Scientist: Our target is a phosphate acetyltransferase from Hyphomicrobiales, perhaps one domain of it. The site is chemically mixed: strands offering small greasy side chains and threonines, with charged residues among them, beside loops that carry acidic residues and a glycine. How does one small binder surface satisfy all that? The binder is a nanobody, numbered sequentially along the chain.

Target sequence: MRIGARASVSRRFEPAEIAAFHRLAGAPEADASTVPEPLVAGMISHLLGVELPGRGTNYLKQSLDFHHAAPASRALVASVEITRLRPEKHLCDLATTVTCDDGRLIATGRALVYVEDVASREPAPDREAS
Starting nanobody: QVQLQESGGGLVQAGGSLRLSCTASGRTFYINYMGWFRQAPGKDREFVAAINVLVGKTDNAGSVKGRFTISRDNAKNTVYLQMNSLKPEDTAVYYCAAILGDGPRDPNKYDYWGQGTQVTVSS

Computed backbone of the complex, before any changes:
């Protein structure tokens, strides 16, 4: 793992998935045309646990500022970058963003995670090139 | 904290082509739009084109639509402006700019600027 390492993931949320979330949250009549903020934040959580730093990552803190409602049925791209490493404490700090495929900046923020083996991890693959 | 370096300007005959490049360095995670503005002597800075470097969405000014194409190479943190069918009125200093935000056409929204590269189109 190194400072400046990046990863990203793309996903859509369809109205049926959003409605299912609202039912679980006790608000079955809530609007399904936009993606609830917890589901958007979950894209960052998934990315951290799967890609960078990846398996064995534990959340300590997450902070997100939301700038636009995320529309249902459009691709959202979540991205992360390592900004600080403290291997002696097993800590990794990341910058985080979420962008809609129409160019809107949905959310920006930071994550702090615990990673058992920070210093020996290989950098995650860069997904920006096609 | 983000530095922008343009290249590719020069002198070209009307009807010709040039490709401008702009490479971003530094904290490039904190930009989502890169674009081009131009300024002829005695005139205001004019929007030319922008690209969202995260998702690839482009925006082109009407005056250059169909003639100029903006593209990206994220592996190099570089955007390109392919300028075809150049006209004398395209003569200007072309500036690369970058922002983390929305509203790619407004020069007052951009936080990072290059030094500019001269494009001169002779008749």

Colleague: Start with what touches what. In CDR1, the binder's F29 lies against the target's R6, S79, V80, E81, A95, T96 and T97, while T28 hydrogen-bonds to R6 and Y30 rests on A95. In CDR2, V55 covers V77, T99 and D101, and N52 and K57 hydrogen-bond to the backbones of G103 and D102. In CDR3, L100 meets L105, and D102 hydrogen-bonds to H68 and to the backbone of L105. One caution: every structure and binding effect we discuss is computed, not measured in a laboratory.

Scientist: Take two neighbors in CDR1 together, F to W at position 29 and Y to D at position 30. Is that mutant predicted to be the better binder here?

Colleague: No, it is predicted worse, so the starting design remains the incumbent. F29 has its broad strand contact and Y30 touches A95, but the model can't place W29 or D30 reliably, so there are no new contacts to read. D30 puts a charge where an aromatic ring met an alanine, which may hurt, but the pair can't be separated.

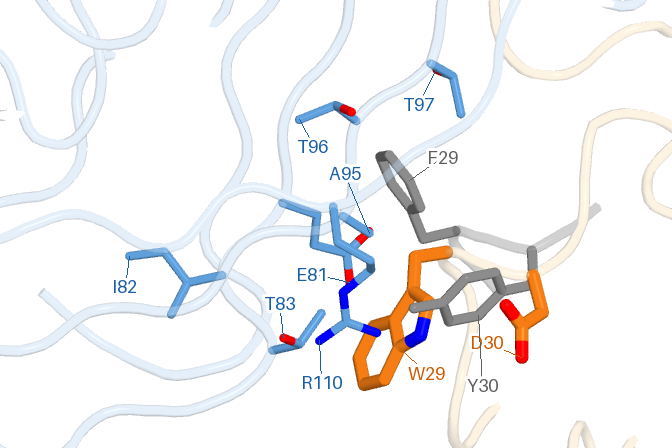
F29W and Y30D near target residues E81, A95, T96 and T97, with the old side chains in gray, the new ones in orange and the target's residues in blue. The close-ups each come from a single predicted structure, whose polar contacts are dashed; the description keeps to bonds found in a majority of the models.

Scientist: Next, T to S at position 28 in CDR1 with K to Y at position 57 in CDR2. Should I expect these changes to boost binding?

Colleague: No, expect about the same binding, by prediction; the incumbent stays. T28's hydrogen bond to R6 gives way to one from S28's backbone. K57 bonds to the backbone of D102 and lies against that residue; Y57 gives up the bond but covers both D102 and G103. Contact is largely exchanged rather than lost, which probably explains the small effect.

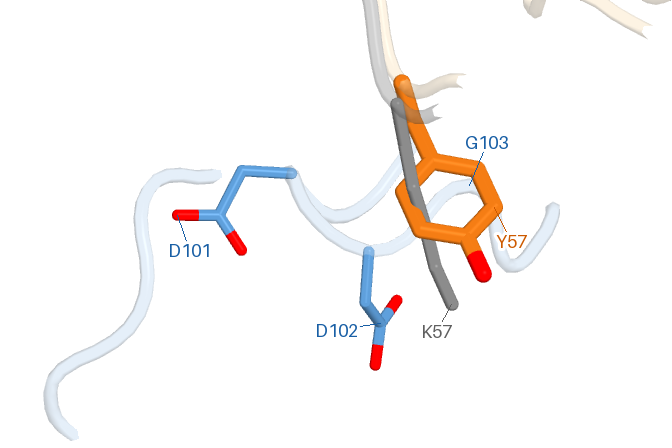
K57Y beside target residues D101, D102 and G103.

Scientist: Y to W at position 33, at the end of CDR1 facing the G103 loop. Is predicted binding diminished in this mutant?

Colleague: No; it is predicted to be enhanced, and by a large margin. W33 joins the incumbent. Y33 only grazes the target's G103, whereas W33 sits firmly against it. The likely reason is size: a larger aromatic surface can cover a glycine, which has no side chain of its own to offer.

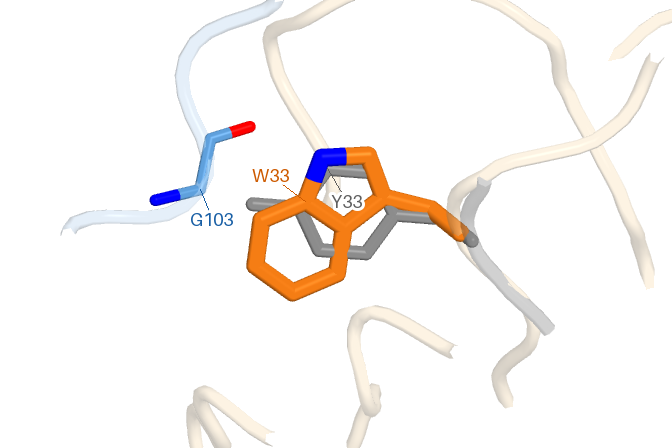
Y33W beside target residue G103.

Scientist: With W33 in place, try T to W at position 28 and K to Y at position 57. Is this mutant predicted to be the better binder?

Colleague: No, it is predicted worse, and the incumbent is unchanged. W28 leans on R6 but loses T28's hydrogen bond to it. Y57 keeps the contact with D102 that K57 has in this design. Meanwhile F29, unchanged itself, lets go of R6, S79 and V80. Perhaps the bulk of W28 crowds its neighbor, though the two changes come together and neither can be blamed alone.

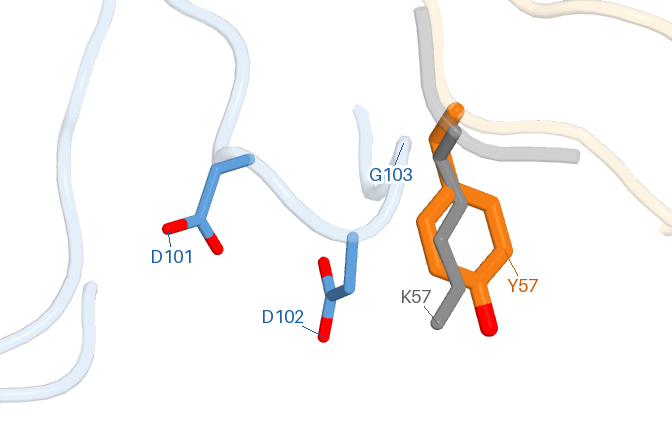
K57Y, in the mutant that also carries T28W, beside target residues D101, D102 and G103.

Scientist: K to R at position 109, late in CDR3. Should I expect a boost?

Colleague: No, expect essentially no change, by prediction. The incumbent keeps K109. Neither K109 nor R109 holds a steady contact with the target, and both are positively charged, so there is little here to alter binding.

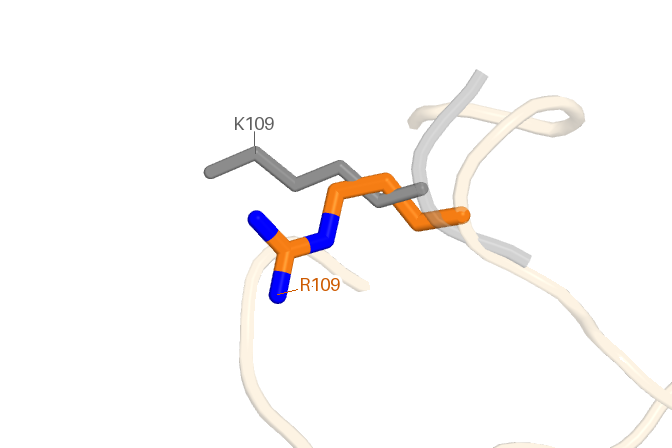
K109R, with no target residue close enough to be drawn.

Scientist: F to H at position 29 in CDR1, together with L to I at position 100 in CDR3. Is binding diminished?

Colleague: Yes, it is predicted to be greatly diminished, and the incumbent stands. F29 spans seven target residues and L100 touches L105; neither H29 nor I100 gets a trustworthy placement. Histidine is more polar than phenylalanine, so it may suit the greasy part of that strand surface less well, but I100 could share the blame.

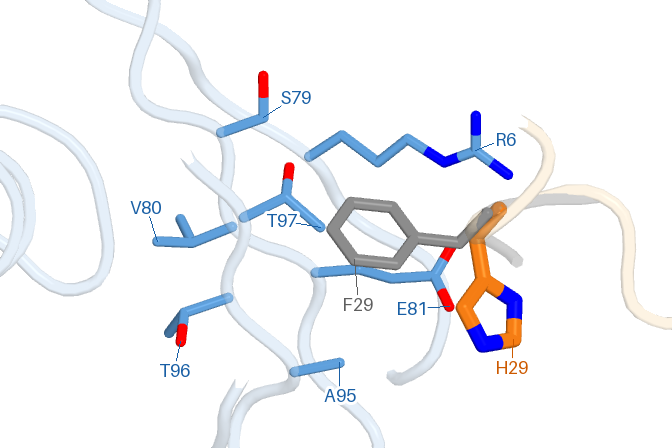
F29H, laid onto the earlier design's pose, near target residues R6, S79, V80, E81, A95, T96 and T97.

Scientist: Y to F at position 30 in CDR1, plus I to L at position 99 in CDR3. Is that the better binder, by prediction?

Colleague: Yes, it is predicted better, and both changes are carried forward. Y30 touches only A95, while F30 reaches A95, T97 and T108. Position 99 has no steady target contact before or after. Elsewhere, N32 gains a hydrogen bond to the backbone of G103, N52 now rests on G103 and L54 on V77, while L100 loses its hold on L105. The wider contact at position 30 is a plausible source of the gain, but nothing isolates it from I99L.

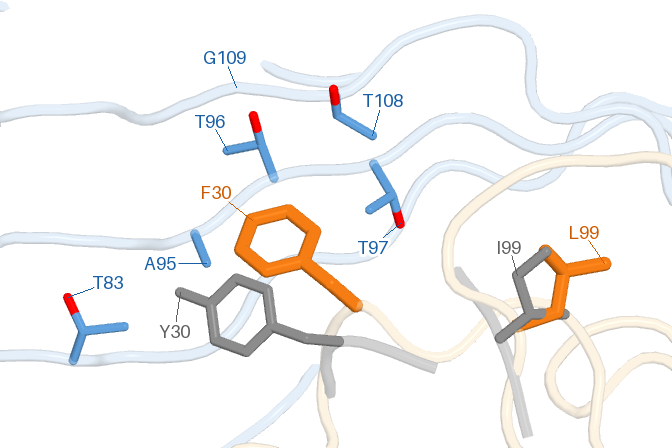
Y30F and I99L, with target residues A95, T96, T97 and T108 among those drawn.

Scientist: Now F to W at position 29 by itself, beside F30. Should I expect a boost?

Colleague: No, expect a steep decline, by prediction. F29 stays in the incumbent. It covers R6, S79, V80, E81, A95, T96 and T97; W29 has no reliable placement. Tryptophan is larger, and may simply be too big for the space that phenylalanine fills.

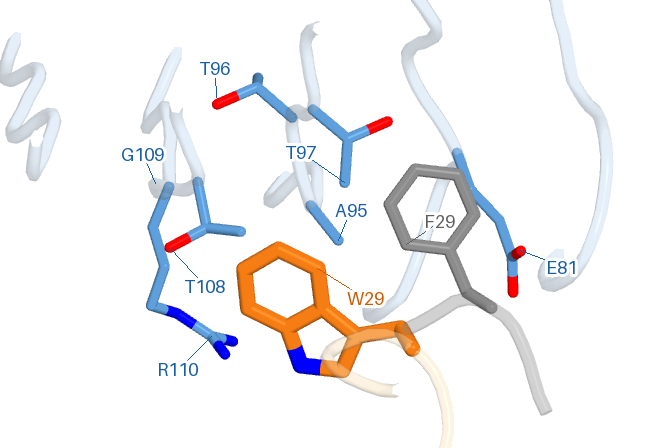
F29W near target residues E81, A95, T96, T97 and T108.

Scientist: N to A at position 52 in CDR2, which faces G103. Is predicted binding diminished?

Colleague: No; it is predicted to be enhanced, a plain gain, and A52 enters the incumbent. That is surprising on contacts alone: N52 hydrogen-bonds to the backbone of G103 and rests against it, while A52 merely grazes it. The contacts don't explain the improvement. One possibility is that burying a polar asparagine costs more than its bond returns.

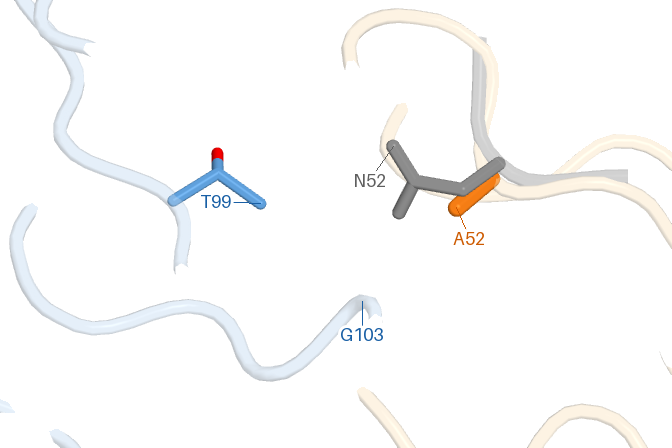
N52A beside target residues T99 and G103.

Scientist: Position 29 again, F to E. Is this mutant predicted to bind better?

Colleague: No, it is predicted far worse, and the incumbent holds. F29's seven-residue contact is replaced by a side chain the model can't place with confidence. A negative charge is a poor substitute for a greasy ring, and the target's own E81 nearby probably makes it less welcome still.

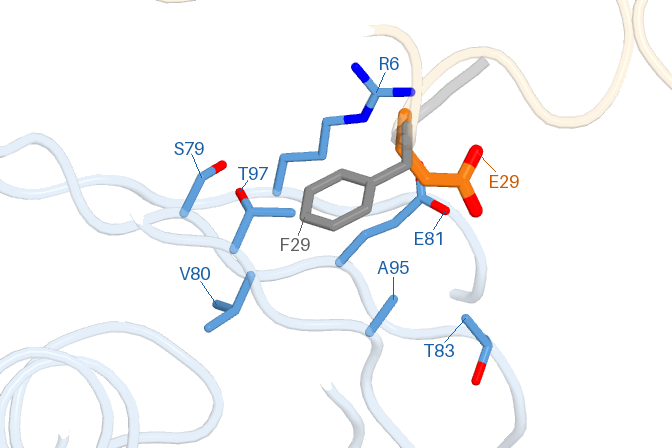
F29E, laid onto the earlier design's pose, near target residues R6, S79, V80, E81, T83, A95 and T97.

Scientist: F to Y at position 29, with V to I at position 55 in CDR2. Should I expect a boost from these two?

Colleague: No, expect a large decline, by prediction; neither change is kept. F29 has its strand contacts and V55 covers V77, T99 and D101, yet Y29 and I55 both lack a dependable pose. Y29 adds a polar hydroxyl and I55 a little bulk. Either might disturb a close fit, and this mutant can't say which.

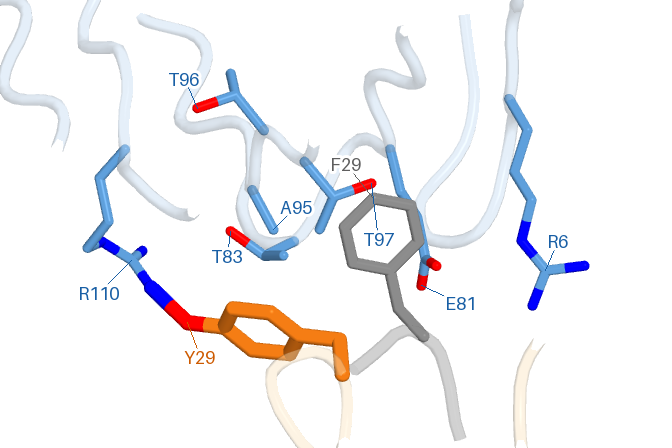
F29Y near target residues R6, E81, T83, A95, T96 and T97.

Scientist: F to W at position 29 once more, this time with A52 in the background. Is binding diminished?

Colleague: Yes, predicted to be greatly diminished, so F29 stays. Here the model does place W29: it touches E81, T83 and A95, but gives up R6, S79, V80, T96 and T97. T28 loses its hydrogen bond to R6, and F30 slips off T97 and T108. N32 gains contact with L105, which evidently doesn't compensate. Again the larger ring seems to fit poorly, and its neighbors suffer too.

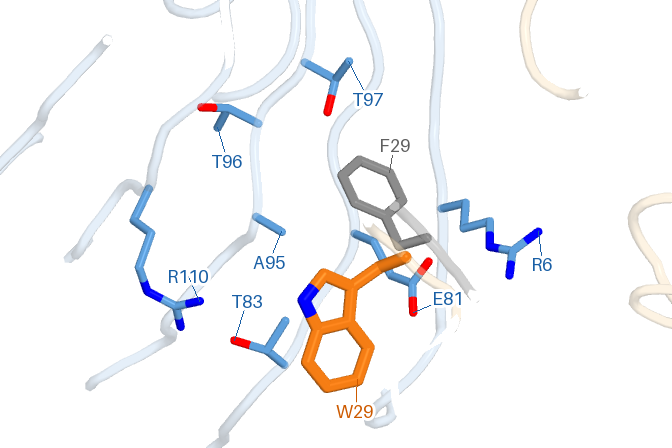
F29W, with A52 in the background, near target residues R6, E81, T83, A95, T96 and T97.

Scientist: F to Y at position 29, now paired with G to T at position 101 in CDR3. Is it the better binder, by prediction?

Colleague: No, it is predicted far worse, and the incumbent is unchanged. Y29 keeps only E81 and A95 from F29's set. T28's bond to R6 goes, as do F30's contacts with A95 and T97. G101 just brushes L105, and T101 has no steady contact at all. Y29 has now appeared in two poor mutants, each time with a partner, so the added hydroxyl is a suspect rather than a proven cause.

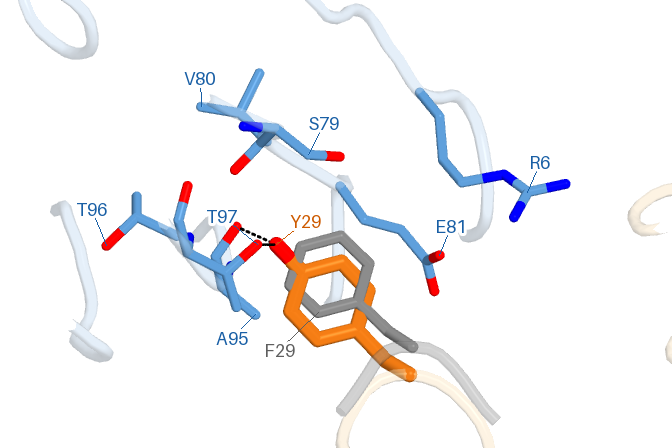
F29Y near target residues R6, S79, V80, E81, A95, T96 and T97.

Scientist: F back to Y at position 30, with L to R at position 100 in CDR3. Should I expect a boost?

Colleague: No, expect roughly equal binding, by prediction; the incumbent keeps F30 and L100. Y30 holds the same A95, T97 and T108 as F30 and adds a hydrogen bond to the backbone of G109. R100 skims L105 just as L100 does in this design. With the contacts so well preserved, a similar result makes sense, though opposing effects could also cancel.

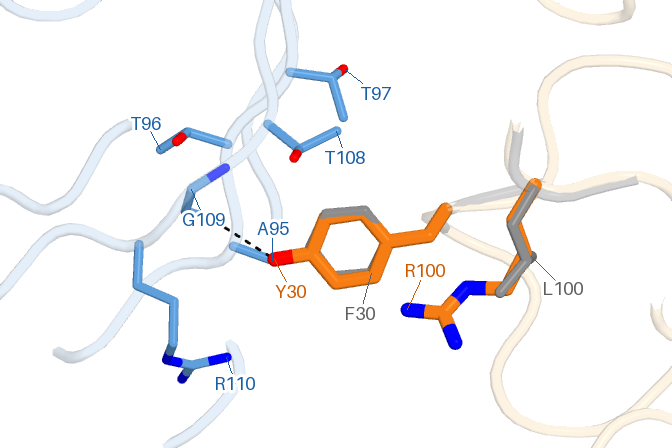
F30Y and L100R, with target residues A95, T96, T97, T108 and G109 among those drawn.

Scientist: L to D at position 100, alone. Is predicted binding diminished?

Colleague: Yes, it is predicted to be diminished, so L100 stays. The contacts don't say why: L100 and D100 both make only slight contact with L105. A negative charge may be unwelcome here, since the positive R100 was tolerated, albeit alongside F30Y.

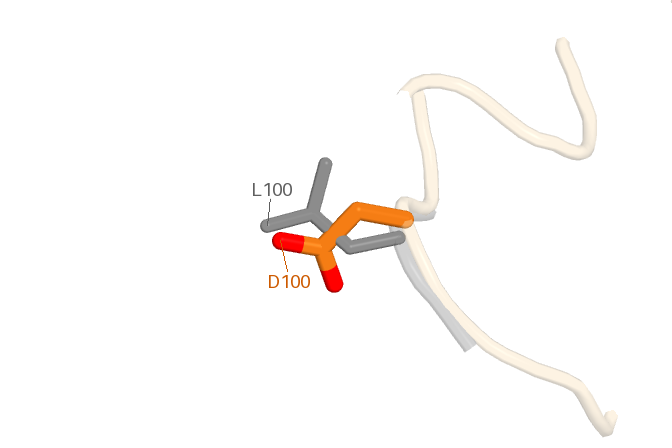
L100D, with no target residue close enough to be drawn.

Scientist: F to M at position 29, a flexible greasy chain in place of the ring. Is it predicted to be the better binder?

Colleague: No, it is predicted far worse, and F29 remains. M29 touches only T83 and A95. T28's bond to R6 and L54's contact with V77 disappear, while N32 picks up L105 and the binder's D102 picks up R104. Being greasy is evidently not enough; losing the flat ring probably matters.

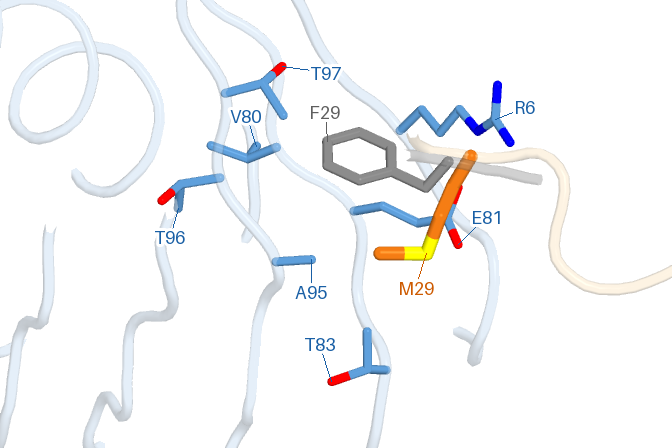
F29M near target residues R6, V80, E81, T83, A95, T96 and T97.

Scientist: And F to L at position 29, greasy but smaller. Should I expect a boost?

Colleague: No, expect a decline, by prediction, though a less severe one than with M29. The incumbent is unchanged. L29 keeps R6, V80, E81, A95 and T97 but drops S79 and T96, and L54 loses V77. A smaller side chain without a ring probably covers this surface less completely.

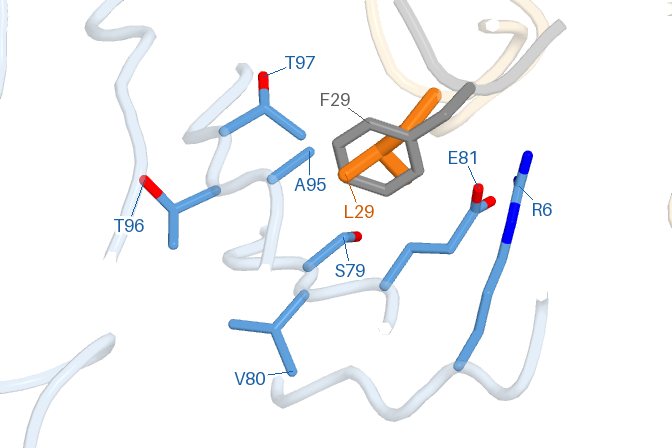
F29L near target residues R6, S79, V80, E81, A95, T96 and T97.

Scientist: Which design stands as the overall best?

Colleague: The one carrying Y30F, Y33W, N52A and I99L. It is predicted to bind far better than the starting nanobody.

Final nanobody: QVQLQESGGGLVQAGGSLRLSCTASGRTFFINWMGWFRQAPGKDREFVAAIAVLVGKTDNAGSVKGRFTISRDNAKNTVYLQMNSLKPEDTAVYYCAALLGDGPRDPNKYDYWGQGTQVTVSS

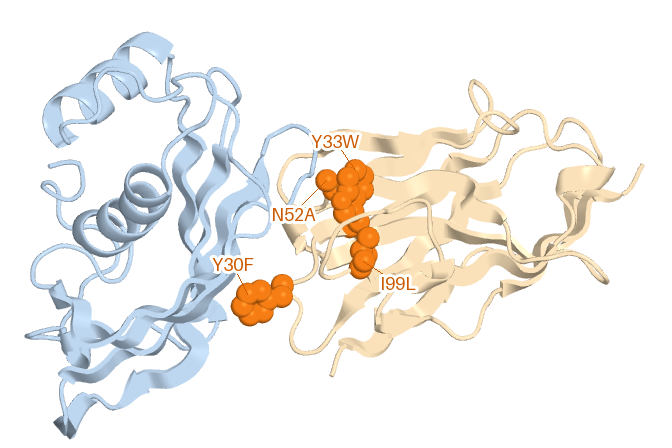
The whole final complex, with the target in pale blue, the binder in pale orange and the side chains that differ from the start shown as orange spheres.

Scientist: So what does this target want from a binder?

Colleague: Above all, the predictions favor phenylalanine at position 29, spread over the strands from R6 to T97. W, M, L and E each do worse there alone, and H and Y do worse in combination. So avoid extra bulk, charge or loss of the ring.

Around it, they favor a large aromatic at position 33 against G103, and an aromatic at 30 over A95, T97 and T108. F and Y look similar at 30, though never compared alone. At 28, a small T or S that keeps a hydrogen bond to R6 looks safer than W, which was tried only with K57Y.

In CDR2, small A beats N at position 52, for reasons the contacts leave open. Position 57 seems to accept K or Y against D102. V55 covers V77, T99 and D101, and is worth keeping, since I55 was tried only beside Y29.

In CDR3, avoid a negative charge at position 100. The binder's D102, bonded to H68 and L105, was never varied, so its value is inferred from its contacts alone.